Computed effects of substitutions in an antibody Fv against a (2Fe-2S) ferredoxin domain-containing protein

The target was a (2Fe-2S) ferredoxin domain-containing protein from Eubacteriales.

Target sequence: MEISVCVGSSCFLRGAPQVLEALQREIASHRLEQKVILKGSFCLNSCTRGVTVVLDQQVFTGVLPEAVPELFLSHVLAKLALQ

Starting antibody Fv, heavy chain (HC) and light chain (LC): VH: QVQLVQSGAEVKKPGSSVKVSCKASGGTSKIYLISWVRQAPGQGLEWMGGIVPYFDLANYAQKFQGRVTITADESTSTAYMELSSLRSEDTAVYYCARLGWTKDPDNPGIYILKEIWGQGTTVTVSS VL: QSALTQPASVSASPGQSITISCTGTSSDVRVGDDASWYQQHPGKAPKLLIFDVNKRVSGVSHRFSGSKSGNTASLTISGLQAEDEADYYCASQLSPNDYVFGTGTKVTVL

Predicted complex (target, then binder):
Amino acid sequence: MEISVCVGSSCFLRGAPQVLEALQREIASHRLEQKVILKGSFCLNSCTRGVTVVLDQQVFTGVLPEAVPELFLSHVLAKLALQ
Amino acid sequence: QVQLVQSGAEVKKPGSSVKVSCKASGGTSKIYLISWVRQAPGQGLEWMGGIVPYFDLANYAQKFQGRVTITADESTSTAYMELSSLRSEDTAVYYCARLGWTKDPDNPGIYILKEIWGQGTTVTVSS
Amino acid sequence: QSALTQPASVSASPGQSITISCTGTSSDVRVGDDASWYQQHPGKAPKLLIFDVNKRVSGVSHRFSGSKSGNTASLTISGLQAEDEADYYCASQLSPNDYVFGTGTKVTVL
Repeated sequence: MEISVCVGSSCFLRGAPQVLEALQREIASHRLEQKVILKGSFCLNSCTRGVTVVLDQQVFTGVLPEAVPELFLSHVLAKLALQ
Repeated sequence: QVQLVQSGAEVKKPGSSVKVSCKASGGTSKIYLISWVRQAPGQGLEWMGGIVPYFDLANYAQKFQGRVTITADESTSTAYMELSSLRSEDTAVYYCARLGWTKDPDNPGIYILKEIWGQGTTVTVSS
Repeated sequence: QSALTQPASVSASPGQSITISCTGTSSDVRVGDDASWYQQHPGKAPKLLIFDVNKRVSGVSHRFSGSKSGNTASLTISGLQAEDEADYYCASQLSPNDYVFGTGTKVTVL
């Protein structure tokens, strides 16, 4: 599974590094380093308050660091359990 | 603290290339953004592109696509901007800027945005 | 030519408040909710003051505040002081390849 985070100028100013750090913590706490690839990208910044994240080809805008655990549960852990 | 030191002024002929360096001293952020911004005499600011060295990921303004290359060498803490096929309109001061988030030493749960600019590099293109 | 339009100049006396506007050029070219504001004194590099519309960089005076309504972002400088005399630029990410600075505003303290 591939996760990408927008690291363009505006997303960086909105805290893309903190979103990346939160995703890294979720991957480590679930021991998914061999199943999940985390990378940066440049994508459309249509979000109003947060960072754009792509989870397994699904786009999420306005992602805040504190929203990452629930997003990871519903869209990463749930999907990997079906594999 | 972080300082950014840019390479010295350059005088170039039309059709040539220039490569400006931007060396950081200090800095603790693992993930940071280096942006390149230029300013022609008496004109406003113009974004050229940037790089996130951690991902080796560069992005370029549409206007400069095909003429600009931005790279970074993390072993020397140096970023580079190369502009090719120079024209007189490229005469400007070229700035690098570094953005990073760091933890507030007084409030460990809080991140502070740090922005540092280089001193600027004057590039003059004349025949 | 920039897609973000600012007034060319604004002037006021010390102690007064000024507001600098930054407007997208059309319904298709809009200032985003990521609007930032930069200050530049003559011969110096720019300095980021405000990001994400209304968030102040640490160490920036509370006399600087930002807002946005529709396609216009605004920077307000209250209690105007002599050191505030500078050029001011808004900026916004208009597309993945276009981080754009506004046309710039010269602030003169009378």

The structures and the outcomes reported here were both computed; no affinity was measured. Residues are numbered sequentially along each chain.

Trial 1 combined LC aspartate 52 to histidine with LC tyrosine 99 to leucine. In the starting design, Asp52 in CDR-L2 formed a salt bridge with target Arg14, and Tyr99 in CDR-L3 lay against target Ser9. Predicted binding was essentially unchanged, and the template was kept. His52 still rested on Arg14, whereas Leu99 made only marginal contact with Ser9. Hydrogen bonds from LC Asp34 to target Ser10 and from LC Gln93 to the backbone of Ser9 were also lost, so the contacts do not explain the neutral result.

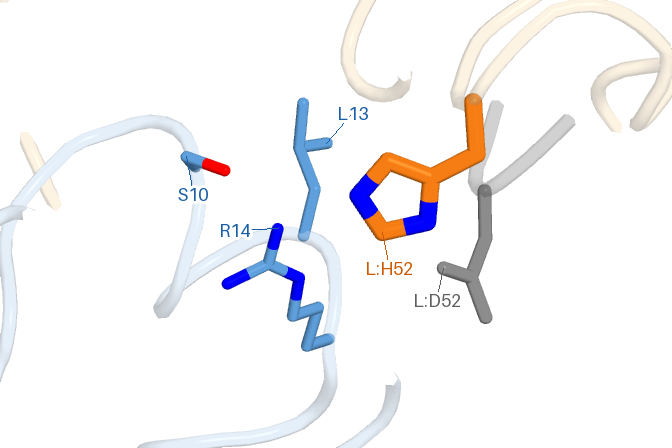
LC aspartate 52 to histidine, with target Ser10, Leu13 and Arg14; the old side chain is gray, the new one orange and the target blue. In every panel, a dashed line is a polar contact in that particular model; the text follows the consensus of the predictions, so the two can differ.

Trial 2 paired HC phenylalanine 55 to lysine with HC tyrosine 111 to arginine. Phe55 in CDR-H2 packed against target Leu20, Lys39 and Gly40; Tyr111 in CDR-H3 packed on target Gln18 and hydrogen-bonded to target Glu21. The pair was computed to be unfavorable, and the template stood. Lys55 hydrogen-bonded to the backbone of target Leu38, and Arg111 formed a salt bridge with Glu21. These polar contacts probably did not repay the loss of the aromatic ring's hydrophobic packing at position 55, although the two effects were not separated.

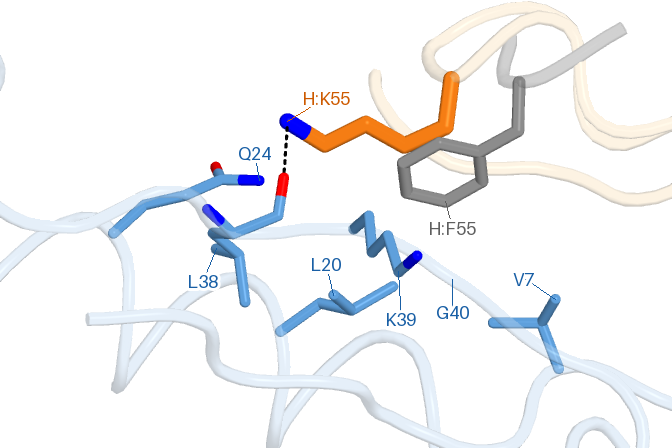
HC phenylalanine 55 to lysine, with target Val7, Leu20, Gln24, Leu38, Lys39 and Gly40.

Trial 3 changed the same two HC residues, phenylalanine 55 and tyrosine 111, each to asparagine. The template contacts were again Phe55 with target Leu20, Lys39 and Gly40, and Tyr111 with target Gln18 and Glu21. Predicted binding was reduced, and the substitutions were not carried forward. Asn55 only grazed Lys39 and Gly40, and Asn111 only grazed Gln18, while LC Gln93 gained packing on target Cys47. A likely reason is that the small, polar asparagines could not replace the contact surface of two aromatic rings.

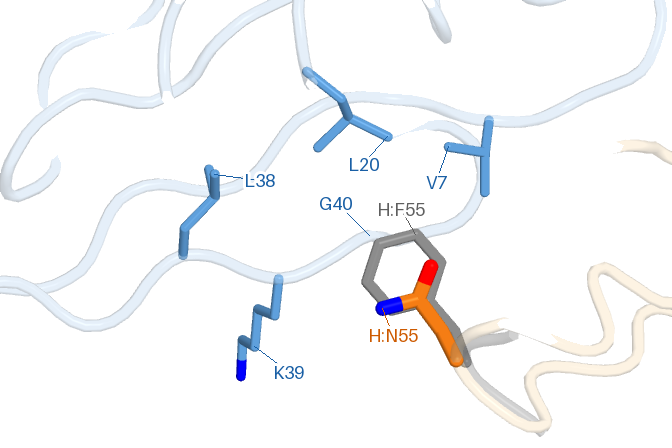
HC phenylalanine 55 to asparagine, with target Val7, Leu20, Leu38, Lys39 and Gly40.

Trial 4 introduced HC leucine 99 to isoleucine and HC tyrosine 111 to leucine, both in CDR-H3. Leu99 packed on target Phe12 and Leu13, and Tyr111 contacted target Gln18 and Glu21 as before. No appreciable change in binding was predicted, so the template remained in place. Ile99 preserved both contacts of its predecessor, as might be expected from a side chain of similar size and hydrophobicity. Leu111 stayed packed on Gln18 but gave up the hydrogen bond to Glu21, and LC Phe51 lost its packing on Leu13.

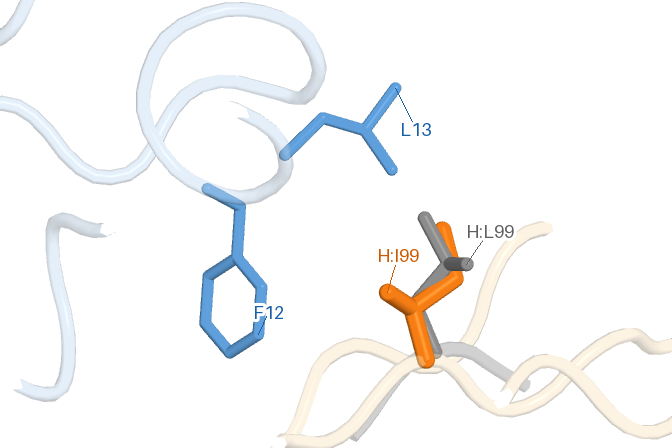
HC leucine 99 to isoleucine, with target Phe12 and Leu13.

Trial 5 joined HC phenylalanine 55 to arginine with LC aspartate 52 to serine. Phe55 packed on target Leu20, Lys39 and Gly40, and Asp52 held its salt bridge with target Arg14. Predicted binding was strongly reduced, and the template was retained. Neither new side chain could be placed reliably in the model. The loss of a hydrophobic ring and the loss of a negative charge facing Arg14 could both have contributed, and the trial cannot apportion the effect.

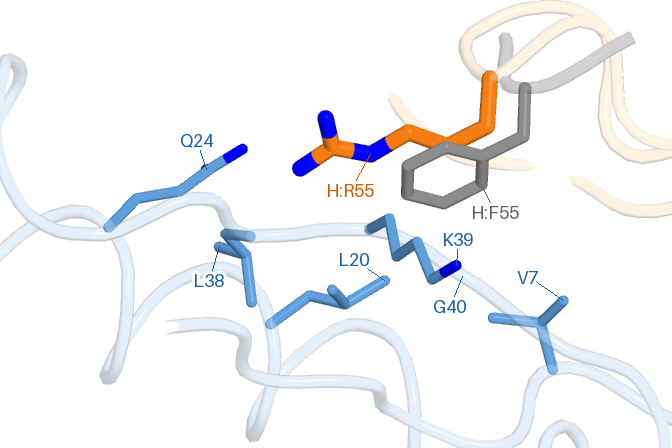
HC phenylalanine 55 to arginine, with target Val7, Leu20, Gln24, Leu38, Lys39 and Gly40.

Trial 6 tested HC threonine 102 to glutamate alone. Thr102, in CDR-H3, had no stable contact with the target. Predicted binding was unchanged, and the template carried on as it was. Glu102 likewise found no stable partner on the target, which probably accounts for the neutral result: even a new charge had little nearby to act on.

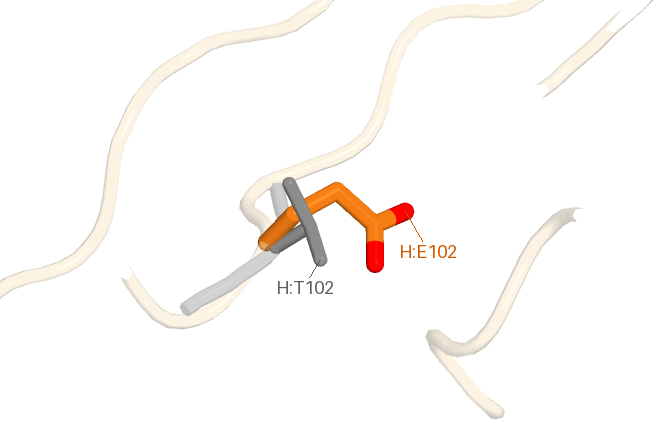
HC threonine 102 to glutamate, with no target residue close enough to be drawn.

Trial 7 combined HC tryptophan 101 to aspartate with LC aspartate 34 to leucine. Trp101 in CDR-H3 packed across target Phe12, Leu13, Gly15, Pro17 and Gln18 and hydrogen-bonded to the backbone of Phe12; Asp34 in CDR-L1 packed on and hydrogen-bonded to target Ser10. The pair left predicted binding about where it was, and the template was not replaced. Asp101 hydrogen-bonded to Gln18 but sat near the like charge of target Glu21, and Leu34 made only slight contact with Ser10, Arg14 and Cys47. HC Tyr111 also lost its contacts with Gln18 and Glu21. So many losses without a predicted penalty are not explained by the contacts.

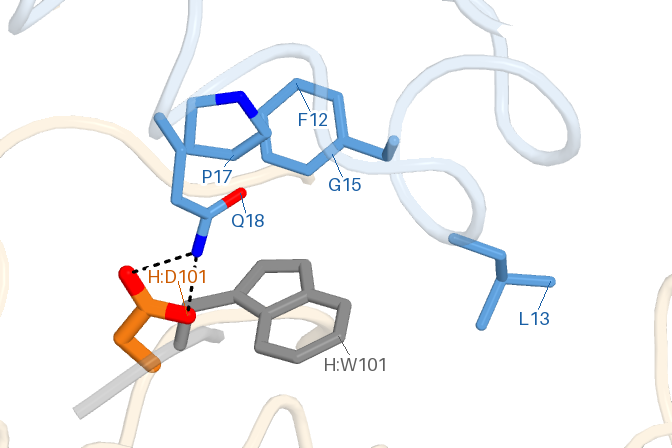
HC tryptophan 101 to aspartate, with target Phe12, Leu13, Gly15, Pro17 and Gln18.

Trial 8 placed two substitutions in CDR-H2: HC valine 52 to tyrosine and HC tyrosine 54 to arginine. Val52 packed on target Val7, and Tyr54 lightly touched target Gln24. The combination was computed to be strongly unfavorable, and the template was unaltered. The model gave no dependable position for either new side chain. One plausible reason is that tyrosine was too large for the space occupied by valine, but the part played by Arg54 remains unknown.

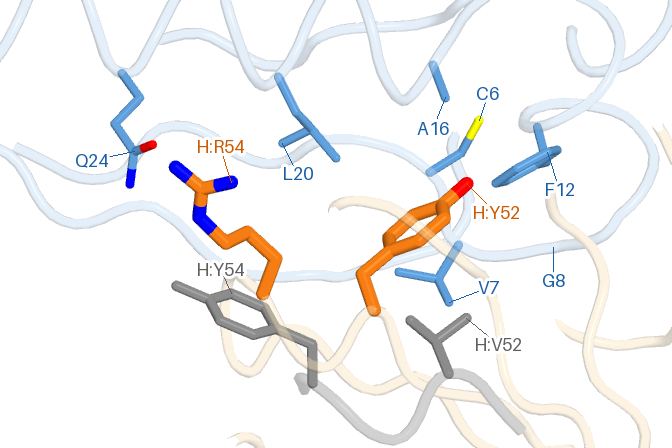
HC valine 52 to tyrosine and HC tyrosine 54 to arginine, with target Cys6, Val7, Gly8, Phe12, Ala16, Leu20 and Gln24.

Trial 9 examined LC serine 36 to phenylalanine. Ser36, in CDR-L1, came only marginally near target Leu13. Predicted binding was unchanged, and the template was maintained. Phe36 did pack on Leu13, and LC Pro96 gained contact with target Phe42. Against this, HC Trp101 lost Gly15, LC Asp34 lost its packing on Ser10, and LC Tyr99 lost Ser9. The added hydrophobic contact was probably offset by these losses.

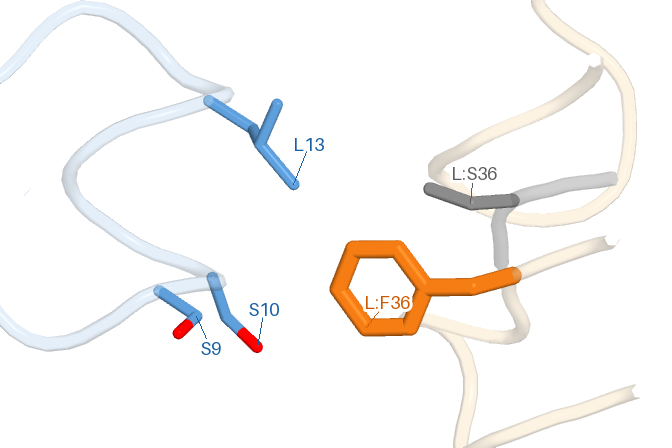
LC serine 36 to phenylalanine, with target Ser9, Ser10 and Leu13.

Trial 10 combined HC glycine 100 to phenylalanine with HC tyrosine 111 to aspartate, both in CDR-H3. Gly100 made slight contact with target Phe12, while Tyr111 packed on target Gln18 and hydrogen-bonded to target Glu21. Predicted binding was improved, and the design carrying both substitutions became the new template. Phe100 still made only slight contact with Phe12, and Asp111 exchanged the earlier contacts for a hydrogen bond to Gln18. The contacts do not explain the gain, nor can it be assigned to either residue.

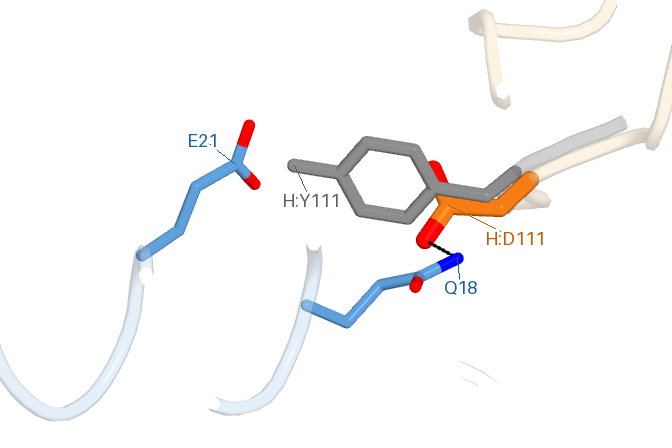
HC tyrosine 111 to aspartate, with target Gln18 and Glu21.

Trial 11 altered two CDR-H2 residues in this template: HC leucine 57 to valine and HC asparagine 59 to leucine. Leu57 packed on target Gly40, Ser41 and Phe42, and Asn59 packed on Phe42. The pair was computed to be unfavorable and was set aside. Val57 retained only Phe42, and Leu59 also stayed on Phe42, while the hydrogen bond between HC Tyr54 and target Gln24 disappeared. The smaller valine probably covered less of the target, though the contribution of Leu59 was not isolated.

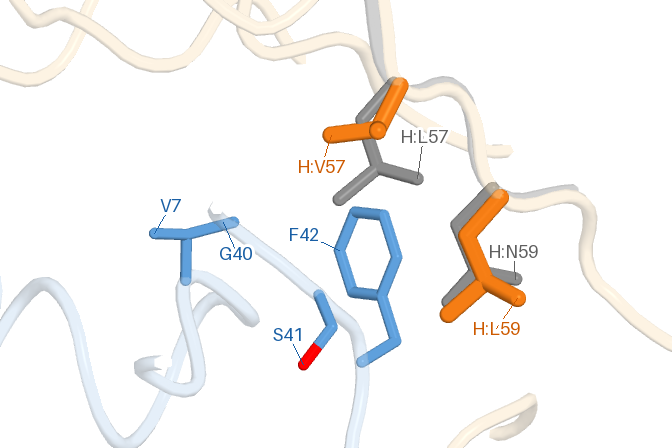
HC leucine 57 to valine and HC asparagine 59 to leucine, with target Val7, Gly40, Ser41 and Phe42.

Trial 12 enlarged two HC residues: leucine 33 to phenylalanine in CDR-H1 and alanine 58 to phenylalanine in CDR-H2. Leu33 packed on target Ser9 and Phe12, and Ala58 lightly touched target Phe42. Predicted binding was reduced, leaving the template in force. Phe33 reached further, touching Gly8, Ser9, Phe12 and Phe42, while Phe58 gained nothing. LC Gln93 exchanged its contacts with Ser10 for a hydrogen bond to Ser9, and LC Pro96 lost target Cys43. The added bulk may have disturbed these neighboring contacts.

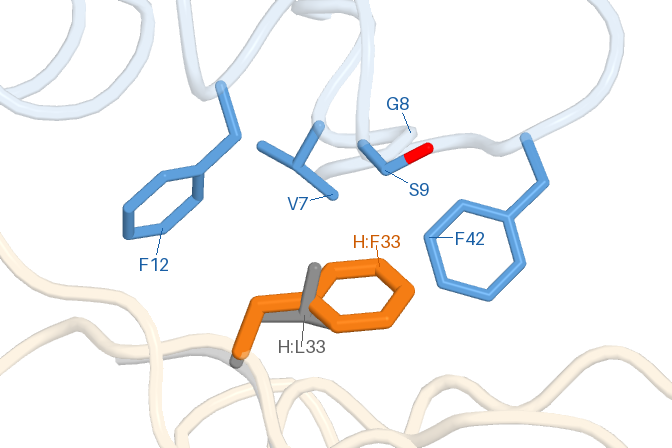
HC leucine 33 to phenylalanine, with target Val7, Gly8, Ser9, Phe12 and Phe42.

Trial 13 combined HC tyrosine 54 to lysine with LC aspartate 52 to glutamate. In the current template, Tyr54 hydrogen-bonded to target Gln24, and Asp52 both packed on target Arg14 and formed a salt bridge with it. Predicted binding was reduced, and neither change was adopted. Glu52 kept both interactions, as its matching negative charge would allow, but Lys54 barely reached Gln24 and LC Gln93 lost its packing on Ser10. The loss at Tyr54 may have contributed, though the trial does not isolate it.

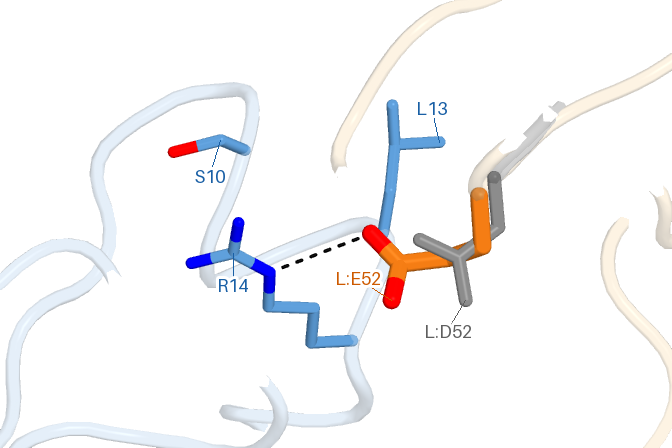
LC aspartate 52 to glutamate, with target Ser10, Leu13 and Arg14.

Trial 14 consisted of LC glutamine 93 to glutamate. Gln93, in CDR-L3, packed on target Ser10 and hydrogen-bonded to its backbone. The substitution was computed to be favorable, and it was incorporated into the template. Glu93 kept the hydrogen bond to the Ser10 backbone and added one to the Ser10 side chain, while HC Trp101 gained packing on target Leu13. The likely reason is that the charged carboxylate suited this polar serine site better than the neutral amide.

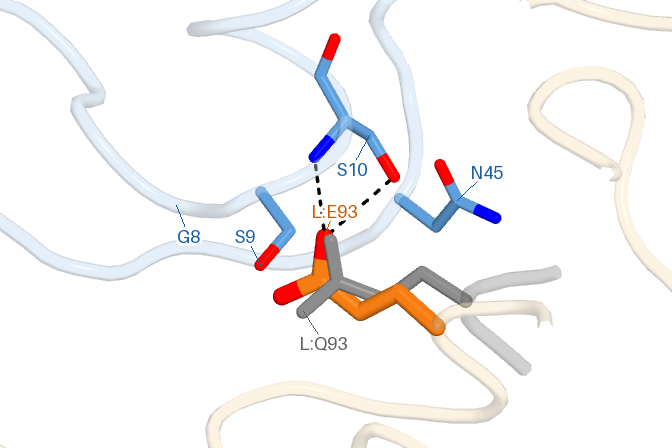
LC glutamine 93 to glutamate, with target Gly8, Ser9, Ser10 and Asn45.

Trial 15 reduced HC phenylalanine 55 to alanine, with no other change. Phe55 packed on target Val7, Leu20, Lys39 and Gly40 in this template. Predicted binding was strongly reduced, and the template was preserved. Ala55 retained only Gly40. HC Tyr54 moved onto Leu20, but HC Asp111 lost its hydrogen bond to Gln18 and LC Pro96 lost Cys43. Removal of the large hydrophobic ring is the probable cause.

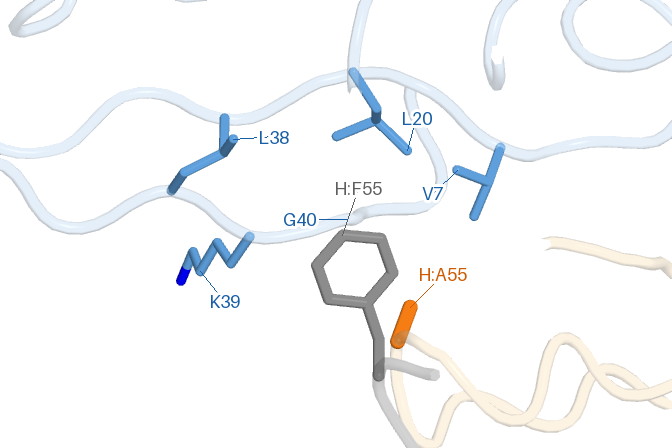
HC phenylalanine 55 to alanine, with target Val7, Leu20, Leu38, Lys39 and Gly40.

Trial 16 made the conservative substitution HC valine 52 to isoleucine. Val52 packed on target Val7. It was computed to be unfavorable, and the template was kept. Ile52 held Val7 and added Phe12, but LC Asp34 lost its hydrogen bond to Ser10 and LC Pro96 lost target Leu44. The slightly larger side chain may have been enough to disturb the surrounding fit.

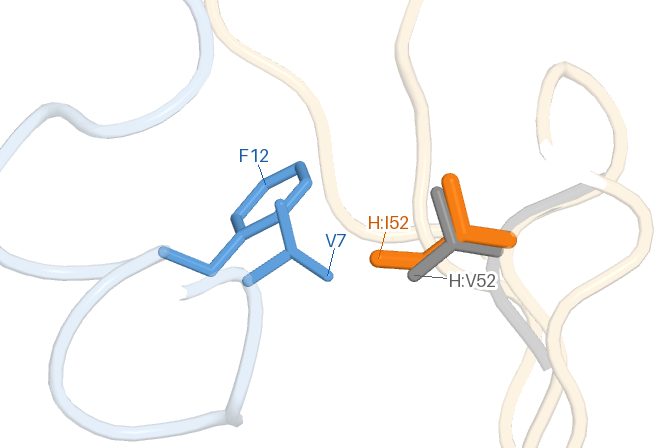
HC valine 52 to isoleucine, with target Val7 and Phe12.

Trial 17 combined HC leucine 113 to proline with LC aspartate 33 to glutamate. Leu113 in CDR-H3 made slight contact with target Leu13, and Asp33 in CDR-L1 hydrogen-bonded through its own backbone to target Arg14. Predicted binding was improved, and both substitutions entered the template. Pro113 packed on Leu13, HC Ile31 gained Phe12, and Glu33 kept the backbone hydrogen bond, while HC Asp111 lost its bond to Gln18. Better hydrophobic contact around Leu13 may have helped, but the pair was not separated.

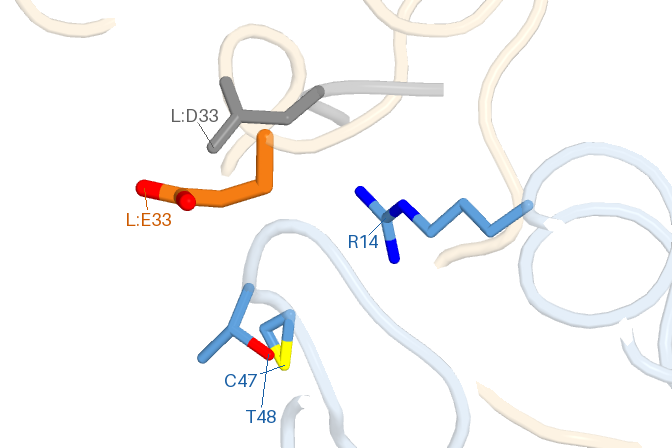
LC aspartate 33 to glutamate, with target Arg14, Cys47 and Thr48.

The design from trial 17 was the overall best, with predicted binding greatly improved over the start. It carried HC Phe100, Asp111 and Pro113 and LC Glu33 and Glu93.

Final design, HC and LC: VH: QVQLVQSGAEVKKPGSSVKVSCKASGGTSKIYLISWVRQAPGQGLEWMGGIVPYFDLANYAQKFQGRVTITADESTSTAYMELSSLRSEDTAVYYCARLFWTKDPDNPGIDIPKEIWGQGTTVTVSS VL: QSALTQPASVSASPGQSITISCTGTSSDVRVGEDASWYQQHPGKAPKLLIFDVNKRVSGVSHRFSGSKSGNTASLTISGLQAEDEADYYCASELSPNDYVFGTGTKVTVL

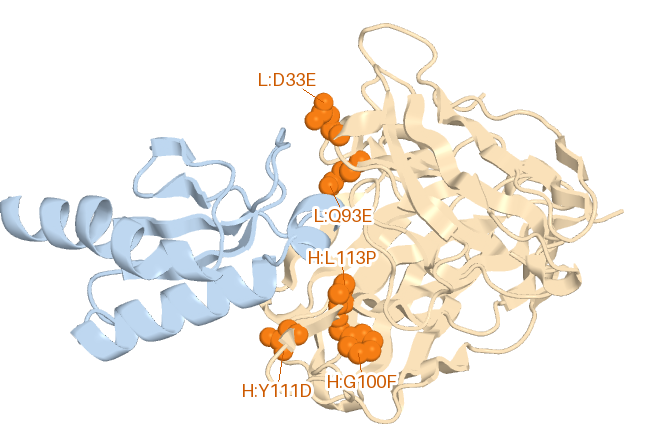
The whole final complex, with the target pale blue, the binder pale orange and the side chains that differ from the start shown as orange spheres.

Taken together, the predictions favor a binder with a large aromatic side chain at HC 55, set against target Leu20, Lys39 and Gly40. Alanine alone was strongly unfavorable there, and lysine, asparagine and arginine all appeared in pairs with reduced predicted binding. HC 52 favors a compact valine beside target Val7: isoleucine alone was unfavorable, and tyrosine fared badly in a pair. Keeping HC Leu33, Leu57 and Asn59 around Ser9, Phe12 and Phe42 is also favored, though only paired changes tested them. At LC 93, glutamate is favored for hydrogen bonding at target Ser10, on evidence from a single substitution.

Other lessons are less certain. A negative charge at LC 52 suits target Arg14 chemically, yet histidine was tolerated in one pair and glutamate did not rescue another. HC 111 accepted aspartate in an improved pair and leucine in a neutral one, so its original tyrosine does not appear essential. HC Trp101 made broad contacts, but its replacement in a pair carried no predicted penalty. HC Pro113 and LC Glu33 are favored only as a pair, as are HC Phe100 and Asp111. The predictions advise most clearly against shrinking or charging HC 55 and against adding bulk at HC 52; a new contact was no guarantee of better predicted binding.